# Substitutions in a minibinder against the protein annotated as RNA signal recognition particle 4.5S RNA

Target sequence: MERYVDGFLLPIAKDKVSKYKEIAQKASQIWKDLGALEYYECIGDDLDIEEMVSFKKAANASEEETVIFSWIVYESKEERDRVNEKVMNDPRMKELMESGEPDIFDYRRMAYGGFKTLVNL

Starting minibinder, 70 residues: SEELKALLSRLYSTGPFILFGEFNELKKKYSKVDDSPESRREYKKEASEAWDEMNEILREVKKAVEEEEQ

Backbone model:
């Protein structure tokens, strides 16, 4: 059975990371409760890579920004679609959206997509 | 139709993330005024309405797909 992964790459202002973390903690709990196997949010650390396309370049991050690299693992693509439908209807998501914290990130600058597992151990 | 099925699949796979973006834009509108209790209540009201509208649209798309398959 082929696991499925949603991947994300997002530039974010450095001074917004703490607030992003608060929101991501709440969101990750919702996804996990509804069936996601794993949920990771990672902040850039060693990204000054000159020999390759760096994550800073791939995300088009400015010098005032850092990069969030995150992924969500599901048991299958069918499960990913089912989980996301449930998230869209979960009252905890409504509460999160209503709680209102300004201008944390721009989803239009976020790279997003789904990936099938090619190799696993 | 296959177009409606594809749209529904895309809404399920991208809908939650679009929510974060749309609500972030909505928050910008209120952050320009101030962080008063009144401003937070106004944001919450508009956010609740936006959430309900989005889910109504998703239900309508899902219903249209189901009717097409009958």
């Amino acid at each position: 059975m082929e696991r499925y992964v949603d991947g994300f790459l997002l530039p974010i202002a450095k001074d917004k990371v703490s607030k992003y973390k608060e929101i991501a903690q709440k969101a990750s709990q919702i996804w996990k409760d509804l069936g996601a196997l794993e949920y990771y949010e990672c902040i850039g650390d060693d990204l000054d890579i000159e020999e390759m396309v760096s994550f800073k370049k791939a995300a088009n991050a400015s010098e005032e920004e850092t990069v969030i690299f995150s992924w969500i693992v599901y048991e299958s693509k069918e499960e990913r679609d089912r989980v996301n439908e449930k998230v869209m209807n979960d009252p905890r998501m409504k509460e999160l959206m209503e709680s209102g914290e300004p201008d944390i990130f721009d989803y239009r600058r976020m790279a997003y997509g789904g990936f099938k597992t090619l190799v696993n151990l | 139709s296959e177009e409606l099925k594809a749209l529904l699949s895309r809404l399920y796979s991208t809908g939650p993330f679009i929510l974060f973006g749309e609500f972030n834009e909505l928050k910008k509108k209120y952050s320009k005024v101030d962080d008063s209790p009144e401003s937070r209540r106004e944001y919450k009201k508009e956010a609740s309405e936006a959430w309900d509208e989005m889910n109504e649209i998703l239900r309508e798309v899902k219903k249209a797909v189901e009717e097409e398959e009958q």

The site combined a hydrophobic patch, including target F8, I23, M88, M93, M97 and F105, with polar surroundings that included acidic target E85, E98 and D103. The starting binder met it with two helices. Helix 1 laid P16, F17 and F20 against the patch and reached the target loop around P102 with N24, K27 and K28. Helix 2 set W51 against the target's methionines.

All structures and binding outcomes here came from computation rather than experiment. Each variant was built on the best design so far, called the current lead. Residues belong to the binder unless marked as the target's.

Variant 1. With E22V+V33L, affinity for the target was predicted to stay about the same. E22 had formed a hydrogen bond to target Y107 and a salt bridge to target R108, and valine kept neither. Loop position 33 had no stable contact before or after. The polar contacts of E22 therefore seemed dispensable, and the starting design remained the current lead.

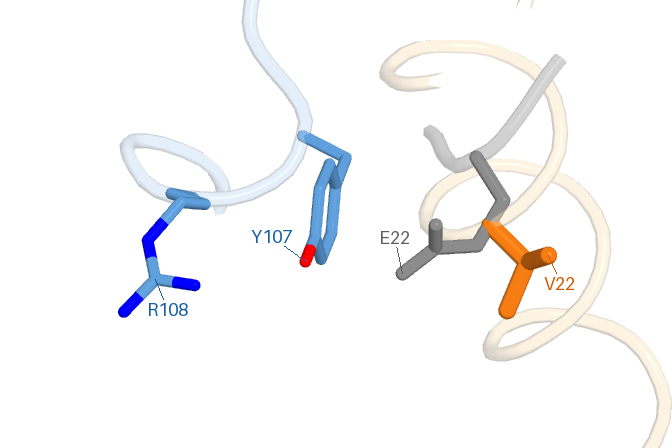
E22V is shown with the old side chain in gray, the new one in orange, and target Y107 and R108 in blue. The close-ups each come from a single predicted structure, whose polar contacts are dashed; the text counts only contacts that most of the models share.

Variant 2. Relative to the current lead, S13G+A47I greatly strengthened the modelled association. In helix 1, G13 gave up serine's backbone hydrogen bond to target Y112, while in helix 2, I47 met target E98 as alanine had. Elsewhere, S9 gained a hydrogen bond to target R80, F17 reached target Y107 and L19 reached target M97, although some other contacts disappeared. Glycine may have let the helix settle differently, and isoleucine may have covered more surface, but their effects were not separated. Both were carried forward.

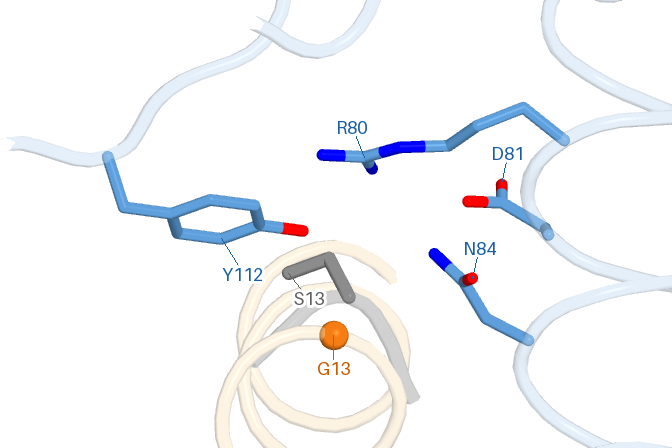
S13G is shown with target R80, D81, N84 and Y112.

Variant 3. Next to the current lead, T14G+F20W was predicted to bind worse. In helix 1, W20 kept phenylalanine's contacts with target I23, M97 and F105 and added target M93 and L96. G14, however, only grazed target Y112, where threonine had rested. That loss, or glycine's flexibility within a helix, may have outweighed the larger ring's reach. The pair was dropped.

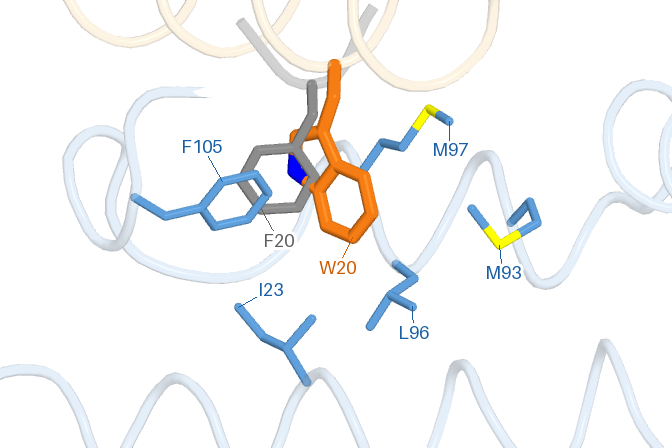
F20W is shown with target I23, M93, L96, M97 and F105.

Variant 4. Y12R+E25D, compared with the current lead, was predicted to reduce affinity sharply. In helix 1, Y12 had lain against target N84, E85 and M88 and hydrogen-bonded to that glutamate. R12 instead touched target D81 and formed a salt bridge with target E85, while the previously unengaged position 25 paired with target R108. Meanwhile, F17 and I18 lost target Y107. New salt bridges were evidently no guarantee of improvement, and the variant was set aside.

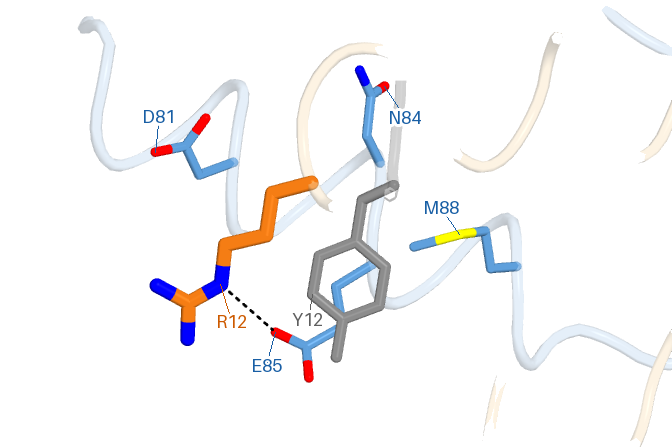
Y12R is shown with target D81, N84, E85 and M88.

Variant 5. What Y12R+I18K produced was much weaker predicted binding. The binder shifted on the target, and neither new side chain held a stable contact, so tyrosine's interactions and the packing of helix 1 residue I18 against target Y107 were gone. T14 also left target Y112. With the whole pose altered, the loss could not be assigned to either substitution, and neither was kept.

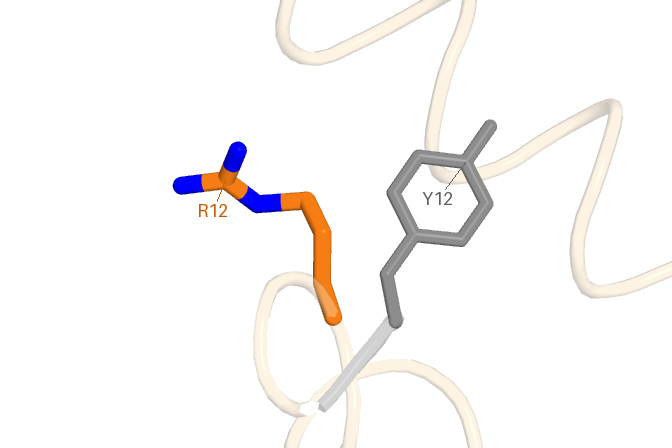
Y12R is shown with the old binder laid onto the new pose and no target residue near enough to draw.

Variant 6. With P16I+F20W, computed binding went up. Proline in helix 1 had touched only target M88, whereas I16 also reached target M93 and M97. W20 added target L96 to phenylalanine's partners, and W51 and M54 gained contacts too. Flexible methionines can accommodate bulky nonpolar groups, and replacing proline may also have steadied the helix. The contrast with variant 3 showed that the substitution accompanying F20W mattered. This pair joined S13G+A47I in the current lead.

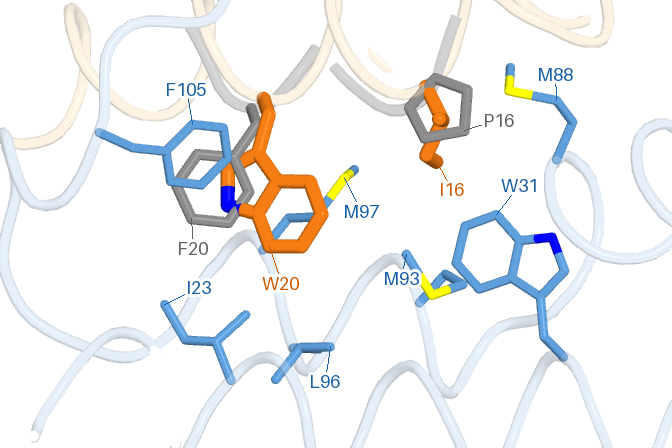
P16I and F20W are shown with target I23, W31, M88, M93, L96, M97 and F105.

Variant 7. With Y12R+T14G, affinity was expected to decrease. R12 replaced tyrosine's hydrogen bond to target E85 with salt bridges to target D81 and E85, plus a backbone hydrogen bond to target N84. G14 again lost most contact with target Y112, and S9 lost its hydrogen bonds to target R80 and D81. The new charge pairs apparently did not compensate, and the current lead stood.

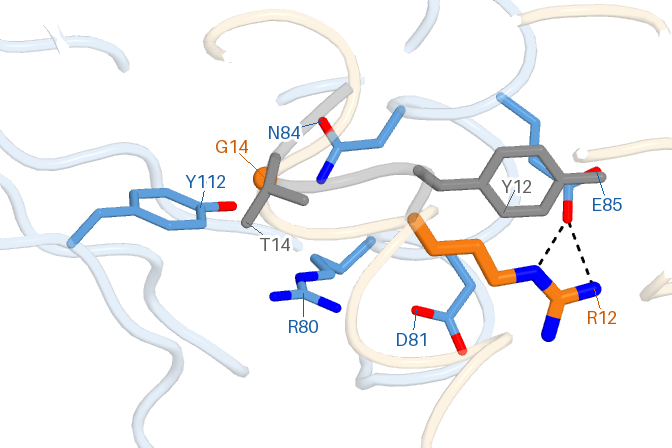
Y12R and T14G are shown with target R80, D81, N84, E85 and Y112.

Variant 8. Relative to the current lead, N24K+K28R greatly weakened the predicted association. In helix 1, N24 had hydrogen-bonded to the backbone and side chain of target D103, with which K28 formed a salt bridge. K24 instead sat near the like charge of target R108, R28 found no lasting partner, and K27 lost hydrogen bonds to the target backbone. This loop seemed to need a precise polar fit more than added positive charge. The pair was discarded.

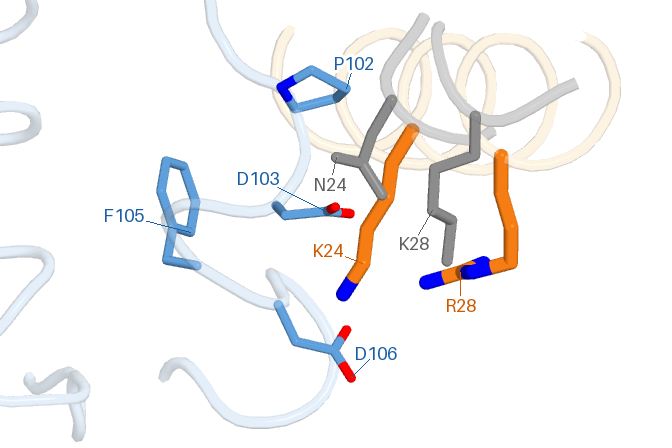
N24K and K28R are shown with target P102, D103, F105 and D106.

Variant 9. Next to the current lead, I16A+K27H bound far worse in the model. Alanine scarcely reached the target methionines that I16 had contacted. H27 still touched target P102 but lost lysine's hydrogen bonds to the backbone of target M97, S99 and G100. Both replacements were probably too short for their roles, and neither was retained.

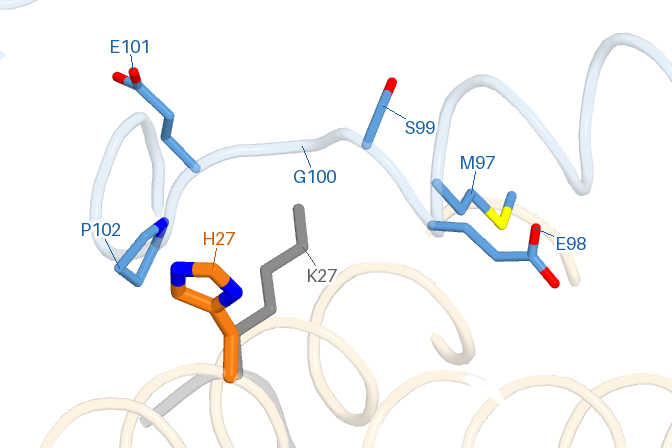
K27H is shown with target M97 through P102.

Variant 10. F17Q+N55M, compared with the current lead, was predicted to reduce affinity greatly. Q17 in helix 1 stayed against target Y107 and M110 but lost target F8. M55 in helix 2 touched target M88 without asparagine's hydrogen bond to its backbone. A polar group had entered a hydrophobic spot and a nonpolar one had replaced a hydrogen-bond donor, and either could have been costly. The current lead was unchanged.

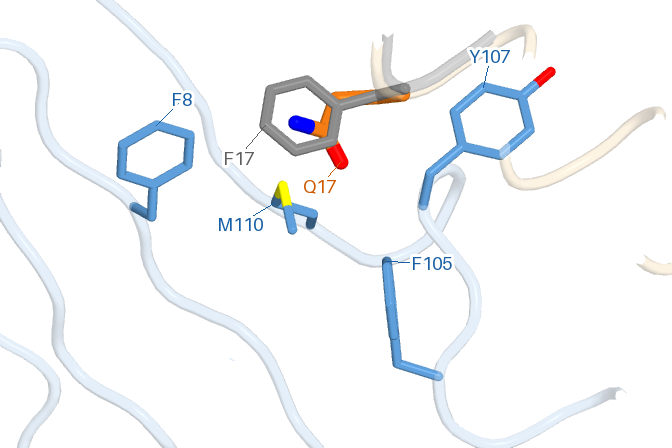
F17Q is shown with target F8, F105, Y107 and M110.

Variant 11. What I16V+K28M produced was weaker computed binding. Valine contacted the same target methionines as isoleucine, though with less bulk. M28 stayed beside target P102 but could not keep lysine's salt bridge to target D103. The missing charge was a plausible cause, although looser filling at position 16 could also have contributed. The pair was not adopted.

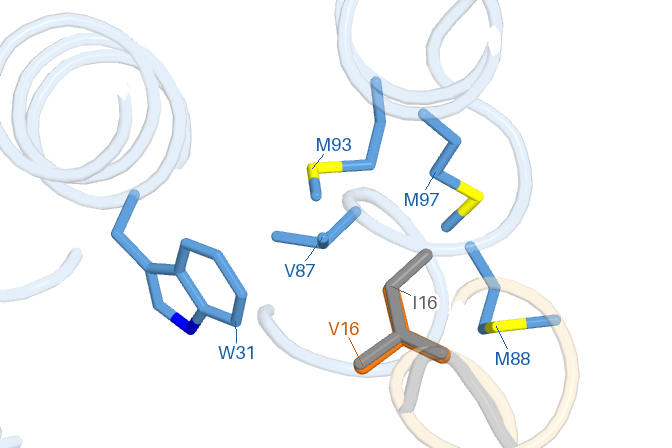
I16V is shown with target W31, V87, M88, M93 and M97.

Variant 12. With G13A+K27L, predicted binding went down steeply. A13 made fuller contact with target Y112 than glycine had. L27 lay along target G100, E101 and P102, but its side chain could not donate lysine's hydrogen bonds. Together with variant 9, this suggested that those bonds to the target backbone mattered, though neither variant changed K27 alone. Both substitutions were dropped.

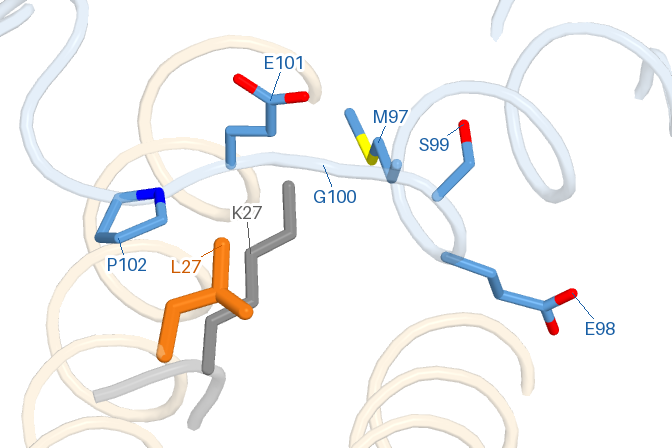
K27L is shown with target M97 through P102.

Variant 13. With Y12R+I18K, now on a lead containing I16 and W20, affinity was expected to decrease. R12 touched target D81 and exchanged tyrosine's hydrogen bond to target E85 for a salt bridge. K18 only brushed target Y107, whose ring probably suited the nonpolar isoleucine better, and W51 lost target M93. The current lead was retained.

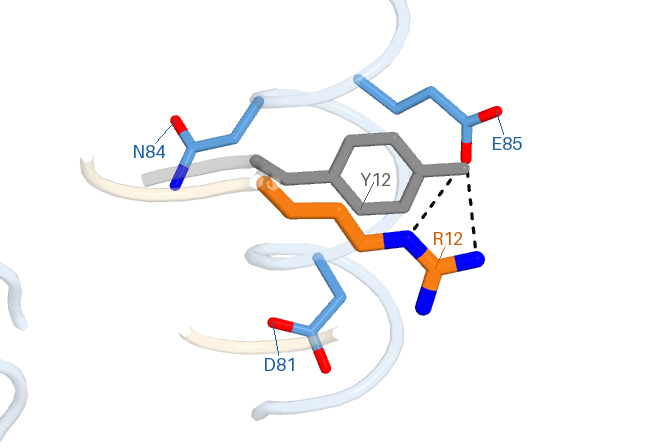
Y12R is shown with target D81, N84 and E85.

Variant 14. Relative to the current lead, Y12H+I47Q greatly weakened the modelled association. Histidine remained against target N84 and E85 without tyrosine's hydrogen bond. Q47 hardly met target E98, on which isoleucine had rested, and neighbouring Y43, K44 and S48 lost polar contacts with target E98 or K94. This hinted at a loosened helix 2, although H12 may have shared the cost. The variant was set aside.

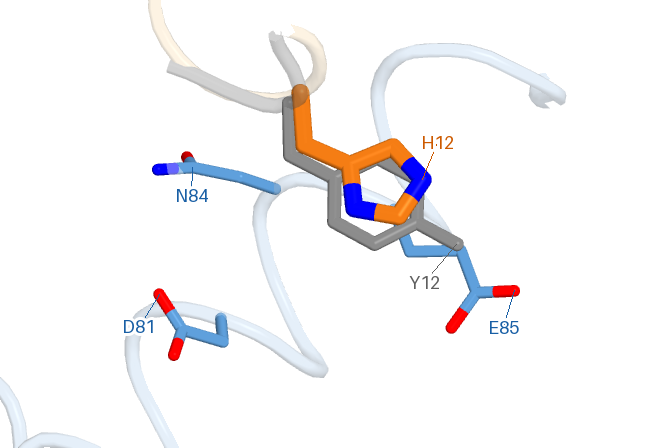
Y12H is shown with target D81, N84 and E85.

Variant 15. Next to the current lead, F23W+K62N was predicted to bind far worse. F23 in helix 1 had lain against target M97 and E98, and K62 in helix 2 had formed a salt bridge with target E85. The variant could not be placed reliably on the target, so no new contacts could explain the result. It was not carried forward.

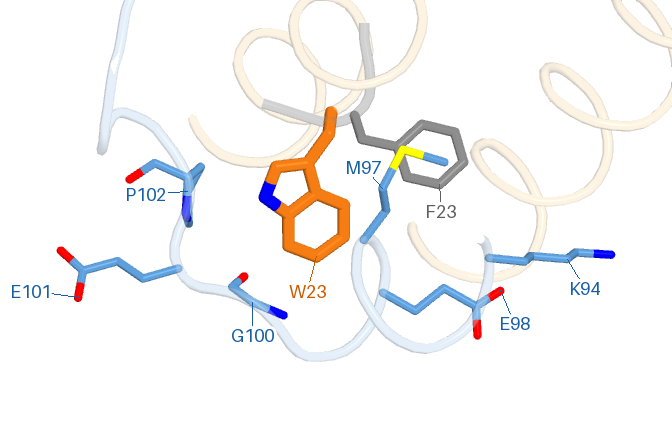
F23W is shown with target K94, M97, E98, G100, E101 and P102.

Variant 16. Y12R+D34P, compared with the current lead, was predicted to enhance affinity. R12 traded tyrosine's contacts for packing against target D81 and a salt bridge with target E85, while L19 gained target M88 and L58 lost it. Loop position 34 had no stable target contact in either form. Arginine suited its acidic neighbours, and proline may have stiffened the loop, but similar R12 contacts had appeared in losing variants, so contacts alone did not explain the gain. Both substitutions entered the current lead.

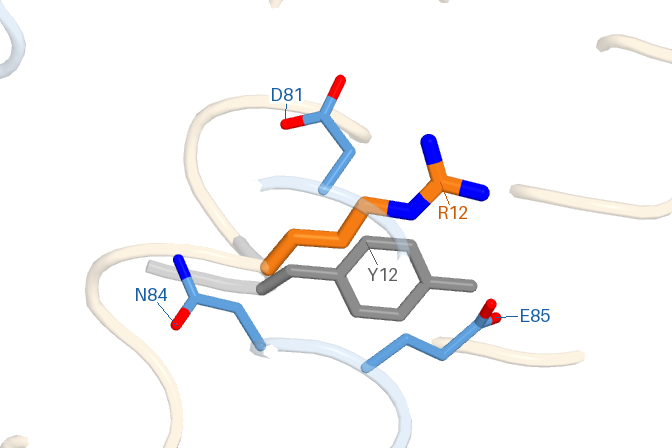
Y12R is shown with target D81, N84 and E85.

Variant 17. What T14G+M54A produced was weaker predicted binding. Both smaller residues nearly lost their partners: target Y112 for position 14, and target M88 for position 54 in helix 2. L19 also left target M88. R12 gained a salt bridge to target D81, but this apparently could not offset the reduced packing, and the pair was discarded.

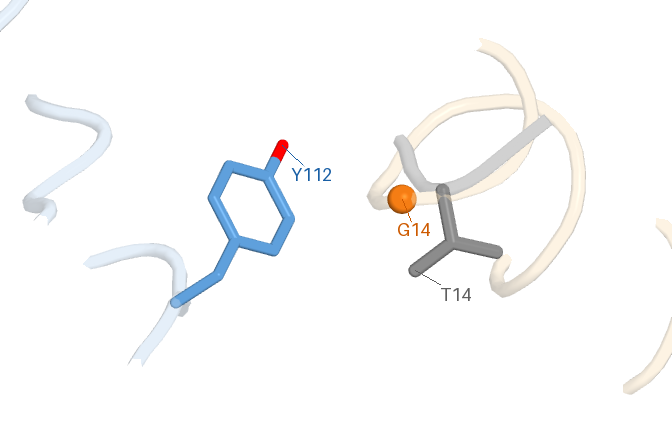
T14G is shown with target Y112.

Variant 18. With T14G+E25D, computed binding went down. G14 again kept little of threonine's contact with target Y112, while D25 formed a salt bridge to target R108 that E25 had lacked. Every variant containing T14G had now lost ground, which suggested a cost in packing or helix stability, though the substitution was never tested alone. The current lead stood.

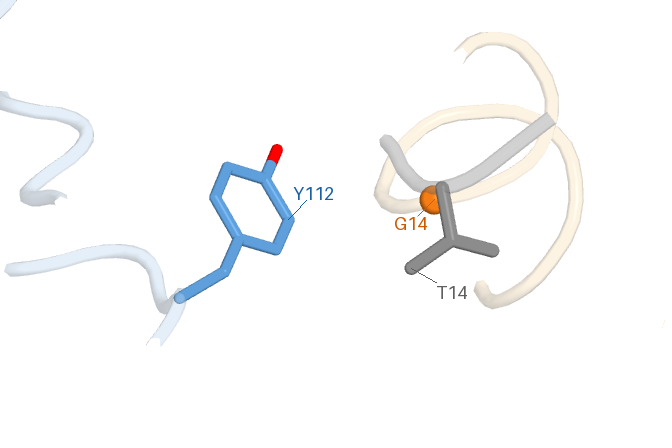
T14G is shown with target Y112.

The best design overall carried Y12R+S13G+P16I+F20W+D34P+A47I. It was predicted to bind far better than the start, with a confidently modelled interface.

Final sequence: SEELKALLSRLRGTGIFILWGEFNELKKKYSKVPDSPESRREYKKEISEAWDEMNEILREVKKAVEEEEQ

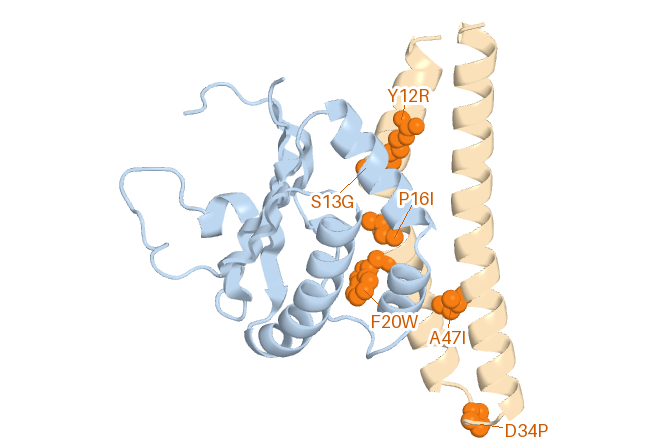
The final complex is shown with the target in pale blue, the binder in pale orange and the side chains that differ from the start as orange spheres.

For this target, the predictions favored a bulky nonpolar centre. I16 and W51 covered the target's methionines, supported by L19, F23 and M54, while F17 met target F8 and M110, and W20 met target I23 and F105. At the margins, they favored keeping T14 against target Y112 and I18 against target Y107. The gains came as pairs, G13 with I47, I16 with W20, and R12 with P34, so no single substitution earned the credit.

Around that centre, the predictions favored well-placed polar groups: N24 and K28 at target D103, a long lysine donor at position 27 for the backbone of target M97 and S99, and N55 for the backbone of target M88. They disfavored variants that put glycine at 14, shrank 16 or 54, made 17, 18 or 47 polar, replaced the residues holding the target loop, or combined F23W with K62N. Extra salt bridges were generally a poor exchange for lost packing.